Designing an antibody Fv against a Neokomagataea monooxygenase

The target was an antibiotic biosynthesis monooxygenase from Neokomagataea, or possibly one domain of it. The site spanned a helical stretch, the loop after it and the following strand, mixing hydrophobic and charged side chains. All structures and binding outcomes here were computed, and none was measured.

Target sequence: MSHAVHVVAIIRVTPERAPELEAELARCLRDTRKEEGSVSYQISKDLEDIGRFTAVEEWASQAAFEAHLKAPHFQALAALSEKLEAKLDIMQLQPLDPAA

Starting Fv: VH: QVQLQESGPGLVKPSETLSLTCTVSGGSISSANHSWVRQPPGKGLEWIGYIDEDGDAYYNPSLKSRLTISVDMSKSQFSLTLSSATAADTAVYYCARGPAFIFFSDFAYWGQGTLVTVSS VL: DIVMTQSPLSLPVTPGEPASISCRSSQSLQPGGGLLRLAWYLQKPGQSPQLLIYLGSIQLSGVPDRFSGSGSGTDFTLKISRVEAEDVGVYYCMQGGTNPPTFGQGTRLEIK

Co-folded model of the target and the binder:
């Protein structure tokens, strides 16, 4: 039985480069939501830092998340991020269980 | 295109300090982690340490007491010093750089390497 | 430190045939699950190492499809589906999830 995978990613770029990154993030967001293993996927702009974007993600399995990392739309984002010298931090998370 | 080039003396006397510099071109030194990795002749690879985009250095515990890694942002260079050199420090020294994504020690870019011999 | 152990240390291969290199870690690289921070490098004769595979199974852009990585926990494998003459060199696995990052001792792939 596969376990859900929870991810937060933070992407930072200089303010001058943020509009170009945002356009690619919007494309990646649309294509990622079409992936079979995407349970939820949202990318948001930071209201106090125009160069920061946050992705909140849930994947049906580790295999689904790993398939996402190989997808053409993710690879395109990675290539642009390298060109723009953007910094990406990825955290894979365990949700806290409220039933103690 | 990001390129890395090591420079420094190829010969160091025992007990003296080994010093190397890596020059980064084609990309900003502050946009990635940069590492030193060494390889004794005919042997495997050993990670020495890295410096992050904020200028904070992290060291292999086995070398930490003798090791300093620093960055000069204005020259686009980062440097290695290893004090109290011994014959065991004879190796090819590589500088390396990670990709834009944060993978702790993935080294997507490497310099050519420079041999440093510690004469015994 | 996490010890990375490769086998075989020497791997003679006939061109066109498959090759498989094993890497085993002294403790799990996925304690509690999560991302597998394991990489594979090739060092061709006289050259610097080059990254082939990261996160256990993801090919770096430009790496031929014949290279694939697999495994989890403590057991990892690099496969070359059809060895070509340009694949000659020493292959290293490396873990990057626990400081210090550590390399396997290397597997020398040779054409026989």

Numbering runs sequentially along each chain, without an antibody numbering scheme. Binder residues are labelled heavy or light, and all others belong to the target. A script chose the mutations, and each mutant was built from and compared with the reference, meaning the best design so far.

The first mutant changed light G to H at position 34 and light Y to Q at position 54. The glycine had grazed target Q62 and Q92, and the tyrosine Q75. Predicted affinity was lower, and the complex could not be modelled with confidence. Histidine may have crowded a turn suited to glycine, though losing the tyrosine could also have been responsible.

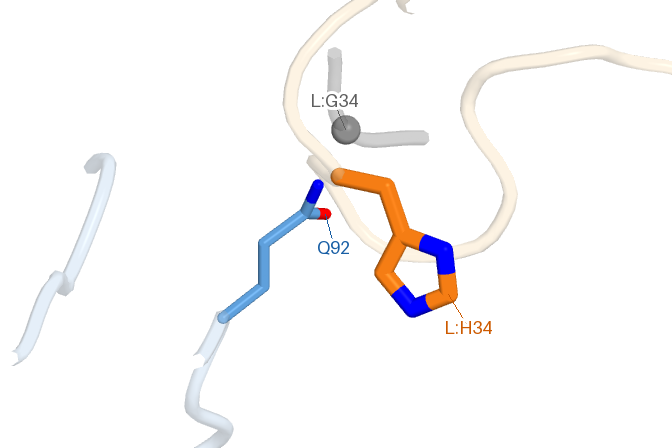
Light G to H at position 34 near target Q92, with the old side chain gray, the new one orange and target residues blue. Dashes in these pictures mark polar contacts in a single prediction; the text goes by what most predictions agree on, which may be fewer bonds.

Next came heavy Y to D at position 109 and light I to R at position 58. The tyrosine had hydrogen bonded to target E82, while the isoleucine rested against L69 and K70. The modelled interaction got much weaker, leaving no reliable pose. Both mutations plausibly set like charges together, aspartate near E82 and arginine near K70.

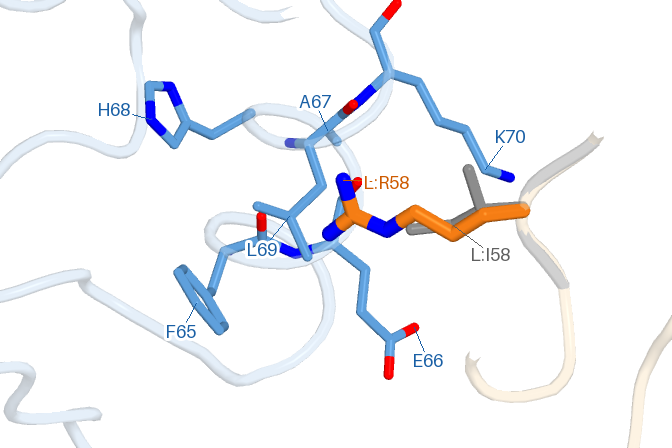
Light I to R at position 58, overlaid on the reference pose beside target F65 through K70.

Heavy F to N at position 101 was paired with heavy Y to K at position 109. The phenylalanine had lain against target F74, A78 and L88, and the tyrosine bonded to E82. This mutant was predicted to bind more weakly, and its placement was uncertain. Asparagine probably covered that hydrophobic patch poorly, and any attraction between lysine and E82 did not rescue the pair.

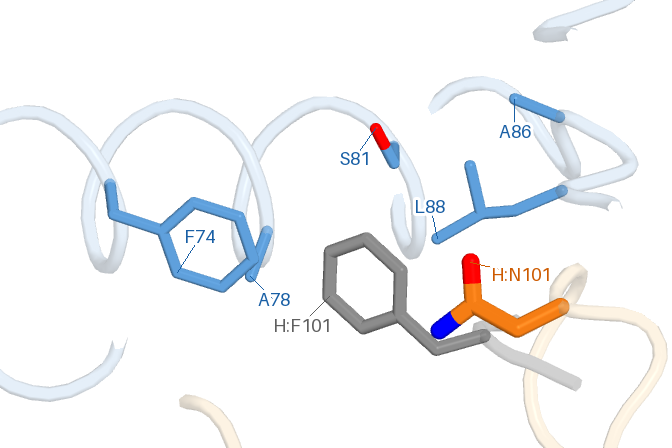
Heavy F to N at position 101 among target F74, A78, S81, A86 and L88.

Another mutant combined heavy E to W at position 53 with heavy A to H at position 100. The glutamate had formed a salt bridge with target K87, and the alanine backbone a hydrogen bond with E82. The pair was predicted to be deleterious, with no dependable pose. Tryptophan could not preserve the salt bridge, and histidine may have fitted badly so close to the target.

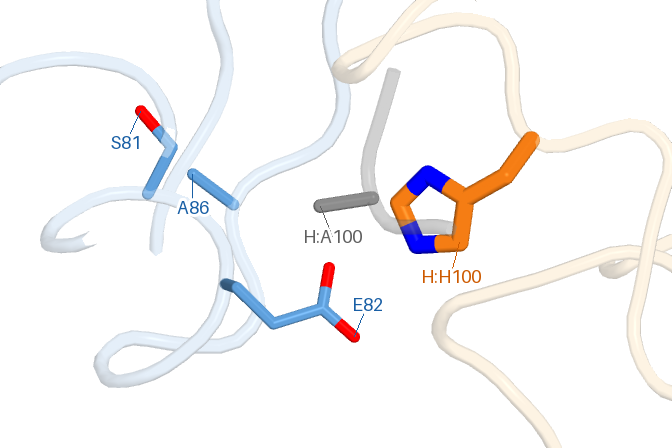
Heavy A to H at position 100, overlaid on the reference pose with target S81, E82 and A86.

In the light chain, L to Y at position 35 came with Y to S at position 54. The leucine had contacted target F65 and bonded through its backbone to Q92, while the tyrosine only brushed Q75. Predicted affinity was far lower, and no convincing arrangement emerged. The larger ring at light 35 may have displaced that backbone bond, while serine at light 54 removed bulk that might support nearby loops.

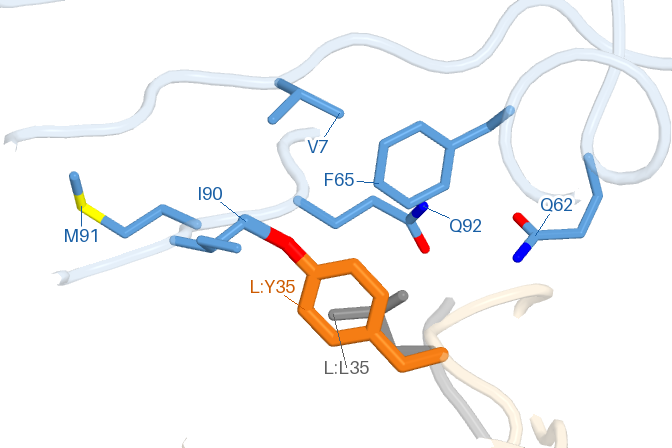
Light L to Y at position 35 with target V7, Q62, F65, I90, M91 and Q92.

Light S to D at position 57 was then tried with light I to Y at position 58. The serine had just reached target K70, and the isoleucine packed against L69 and K70. These mutations were predicted to destabilize the complex greatly, and the pose was unresolved. Aspartate beside lysine sounds attractive, but burying a charge or replacing the compact isoleucine may have cost more than it offered.

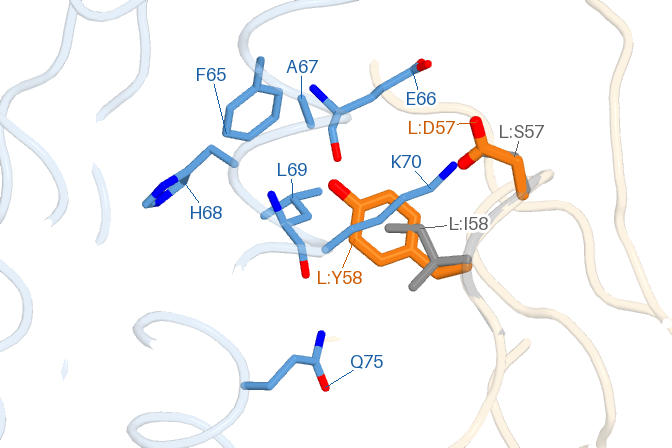
Light S to D at position 57 and I to Y at position 58, overlaid on the reference pose near target F65 through K70 and Q75.

The same loop received light L to F at position 55 and light S to P at position 57, where the old residues had skimmed target L69 and K70, respectively. The pair was predicted to be neutral and was not kept. The pose shifted, putting light F55 against L88 and I90 and light P57 against L69 and K70. Light Y54 and S61 gained hydrogen bonds to E82, and light I58 reached F74. However, heavy S28 and S31 lost E85, and heavy A100 lost E82, so the gains and losses apparently cancelled.

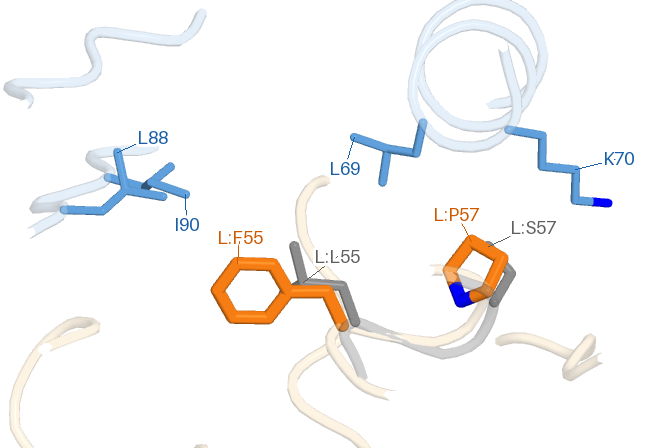
Light L to F at position 55 and S to P at position 57 near target L69, K70, L88 and I90, with the old binder overlaid on the new pose.

Heavy E to I at position 53 went in with heavy I to T at position 102. The glutamate had paired with target K87, and the isoleucine with L88. The modelled interaction got weaker and yielded no trustworthy pose. Giving up a salt bridge while making a hydrophobic contact more polar offered a likely explanation, though the two effects could not be separated.

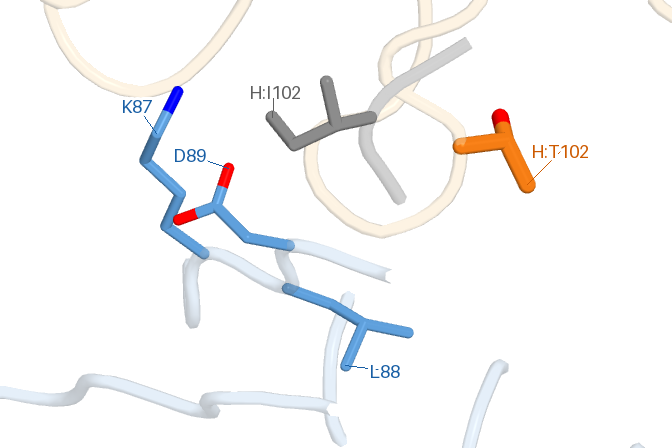
Heavy I to T at position 102, overlaid on the reference pose by target K87, L88 and D89.

The following mutant carried heavy S to A at position 31 and heavy F to Q at position 104. The serine had sat against target E85, and the phenylalanine had no consistent contact. It was predicted to bind more tightly and became the reference. Heavy A31 still packed on E85, while heavy Q104 brushed K87. The hydroxyl seemed dispensable, but these small contact changes did not explain the gain.

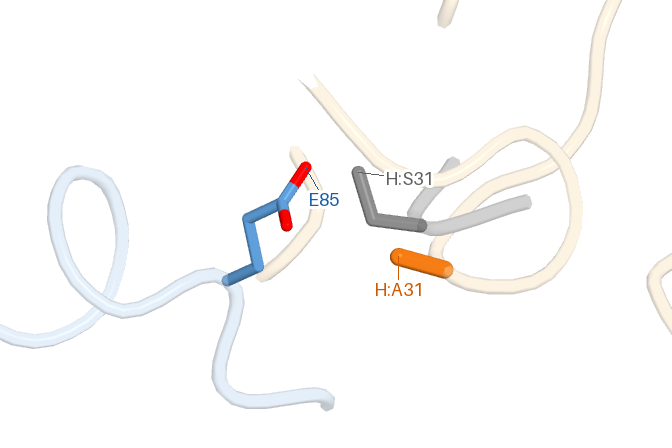
Heavy S to A at position 31 beside target E85.

On that background, heavy Y to R at position 109 joined light L to T at position 35. The tyrosine had packed against and hydrogen bonded to target E82. The leucine had touched F65, I90 and Q92, with its backbone bonded to Q92. Predicted affinity fell sharply, and the binder could not be placed confidently. Threonine was probably too short and polar for the leucine's patch, and arginine may have lacked the tyrosine's fit.

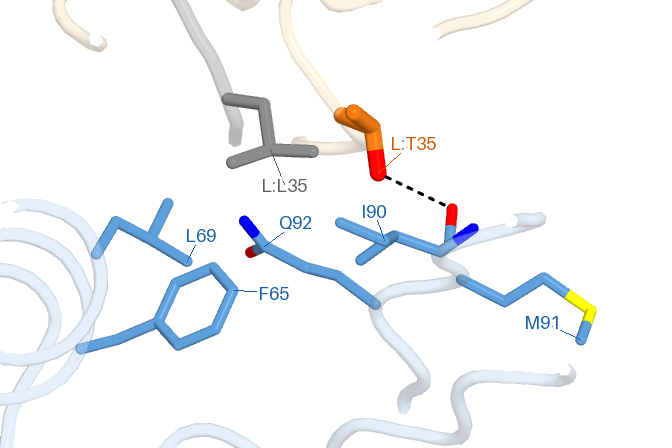
Light L to T at position 35 with target F65, L69, I90, M91 and Q92.

Heavy P to K at position 99 was tested alongside light Q to E at position 30. The proline had marginal contact with target E82, and the glutamine no lasting contact. Predicted affinity was about the same, so the reference stayed. Neither new charge found a partner: heavy K99 only grazed E82, and light E30 stayed clear of the target. The salt bridge from heavy E53 to K87 disappeared, as did the packing of heavy A100 on E85 and light L35 on I90, with little apparent cost.

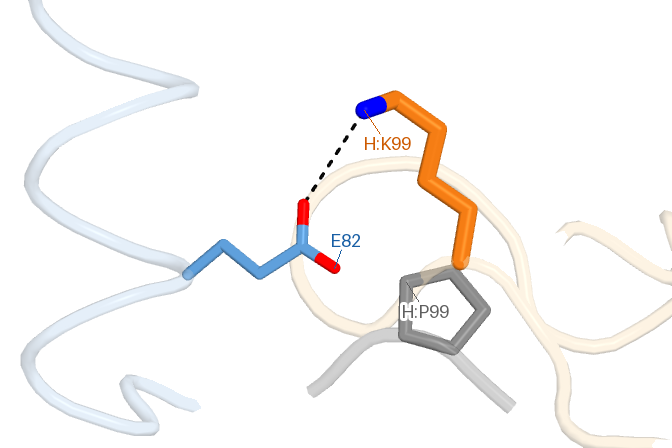
Heavy P to K at position 99 near target E82.

Then came heavy H to L at position 34 and heavy A to S at position 100. The histidine had no regular target contact, while the alanine packed on E85 and bonded through its backbone to E82. The pair was predicted to be beneficial and was carried forward. Heavy S100 kept those contacts and added hydrogen bonds to E82 and the backbone of A86. Heavy S30 gained a backbone bond to K87, heavy R97 switched its salt bridge from E85 to E82, and heavy F103 reached I90 as light L35 left it. A small hydroxyl plausibly suited this polar spot, although heavy L34, still away from the target, may have helped indirectly.

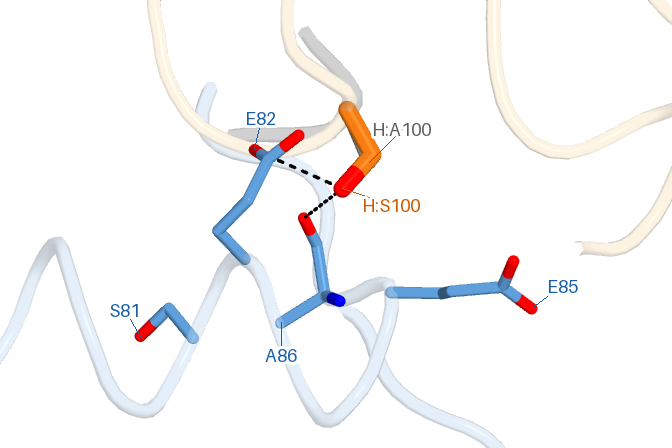
Heavy A to S at position 100 with target S81, E82, E85 and A86.

Heavy A to Q at position 31 was combined with light G to H at position 34. The alanine had packed on target E85, and the glycine lay at the edge of Q62 and Q92. This mutant was predicted to bind far more weakly, without a credible pose. Both mutations added bulk where space may have been tight. The same histidine had appeared in an earlier weakened mutant, but was never tested alone.

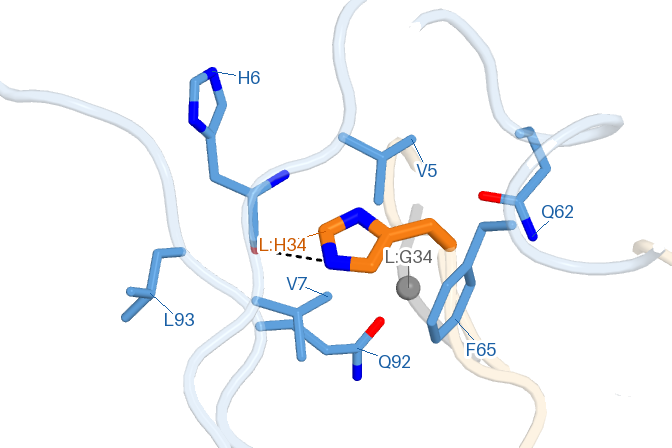
Light G to H at position 34 near target V5, H6, V7, Q62, F65, Q92 and L93.

The next pair was heavy A to L at position 108 and light Q to R at position 30, where neither old residue had held a steady contact. It was predicted to stabilize the complex and became the reference. Light R30 formed a salt bridge with target E66, heavy L108 grazed E82, and heavy R97 regained its bridge to E85. Arginine's length and positive charge probably supplied what glutamine and glutamate had not, though the leucine may share the credit.

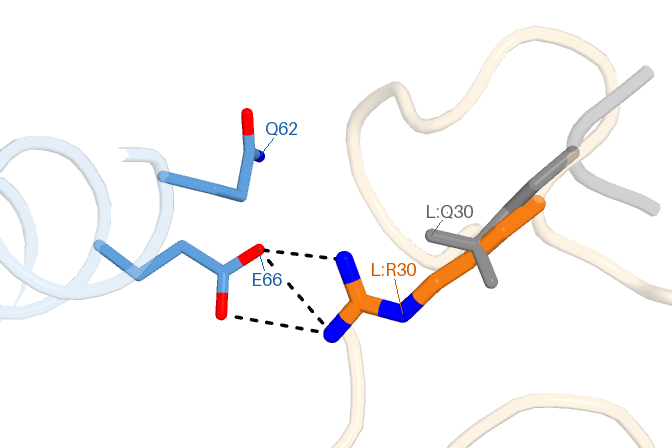
Light Q to R at position 30 with target Q62 and E66.

Heavy S to Q at position 100 accompanied heavy Y to R at position 109. Both old side chains had hydrogen bonded to target E82, and the serine also to the A86 backbone. The modelled interaction got far weaker. Heavy Q100 packed on E82 and E85 and made backbone bonds to E82 and L88, but lost the serine's side-chain bonds. Heavy R109 made no stable contact, heavy R97 lost its bridge to E82, and heavy F101 left A86 while gaining F74. The likely cause was a disrupted polar network around E82 and A86.

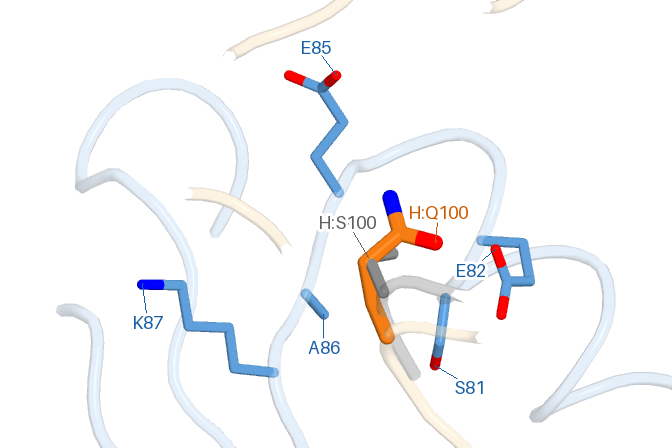
Heavy S to Q at position 100 with target S81, E82, E85, A86 and K87.

Heavy P to F at position 99 was paired with light Y to M at position 54. The proline had skimmed target E82, and the tyrosine by now hydrogen bonded to Q75. Predicted affinity dropped. Heavy F99 packed on E82, but light M54 lost hold of the target. Also gone were the heavy R97 bridge to E85, the heavy Y109 bond to E82 and light L35 packing on L69. The added ring apparently did not repay the lost polar contacts.

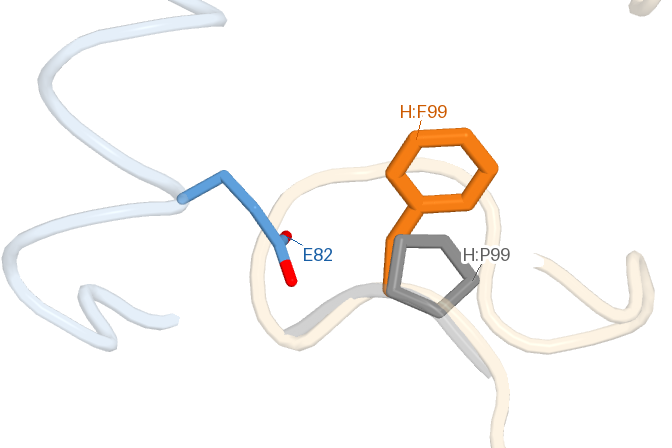
Heavy P to F at position 99 beside target E82.

Heavy G to Y at position 27 came with heavy A to D at position 31. The glycine had lightly touched target E85, and the alanine packed against it. The pair was predicted to be strongly deleterious, and no firm pose was found. Aspartate may have repelled E85, while tyrosine could have distorted a loop that relied on glycine.

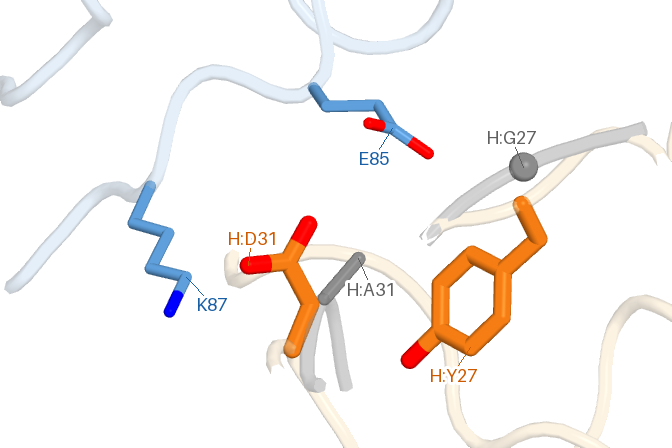
Heavy G to Y at position 27 and A to D at position 31, overlaid on the reference pose near target E85 and K87.

The best design overall carried heavy A31, L34, S100, Q104 and L108, plus light R30. Its predicted affinity was far higher than that of the starting Fv, although confidence in the modelled interface was only moderate.

Final Fv: VH: QVQLQESGPGLVKPSETLSLTCTVSGGSISAANLSWVRQPPGKGLEWIGYIDEDGDAYYNPSLKSRLTISVDMSKSQFSLTLSSATAADTAVYYCARGPSFIFQSDFLYWGQGTLVTVSS VL: DIVMTQSPLSLPVTPGEPASISCRSSQSLRPGGGLLRLAWYLQKPGQSPQLLIYLGSIQLSGVPDRFSGSGSGTDFTLKISRVEAEDVGVYYCMQGGTNPPTFGQGTRLEIK

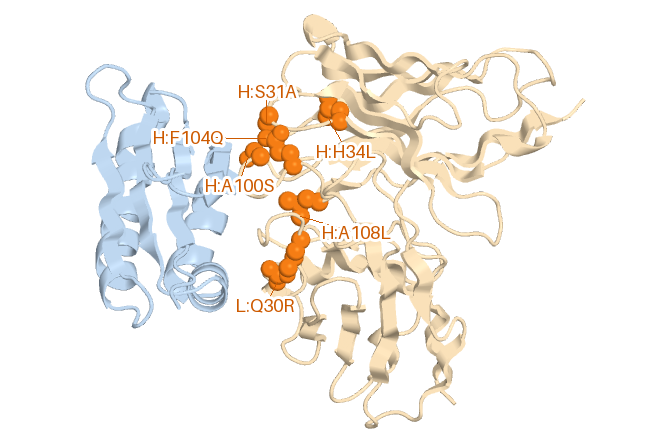
The final complex, with the target pale blue, the binder pale orange and side chains that differ from the start as orange spheres.

For this target, the predictions favored hydrophobic packing bordered by well-placed polar groups. In the final model, heavy F101 covered target I11, A78, S81, A86 and L88, heavy I102 met F74 and A78, and heavy F103 met I90. Light L35 and I58 supplied aliphatic contacts along F65, L69 and K70. Around the acidic E82 and E85, the preferred residues were heavy R97 for salt bridges, heavy S100 and Y109 for hydrogen bonds, and a small, uncharged residue at heavy 31. At the edges, heavy E53 paired with K87, light R30 with E66, and light Y54 with Q75.

Because mutations always came in pairs, advice on any single position remains an inference. The predictions argued against polar replacements at the hydrophobic contacts, charged replacements for heavy Y109, and larger side chains at heavy 27 and 31 or light 34. They also disfavored going beyond serine's size at heavy 100, or swapping light L35 and I58 for tyrosine.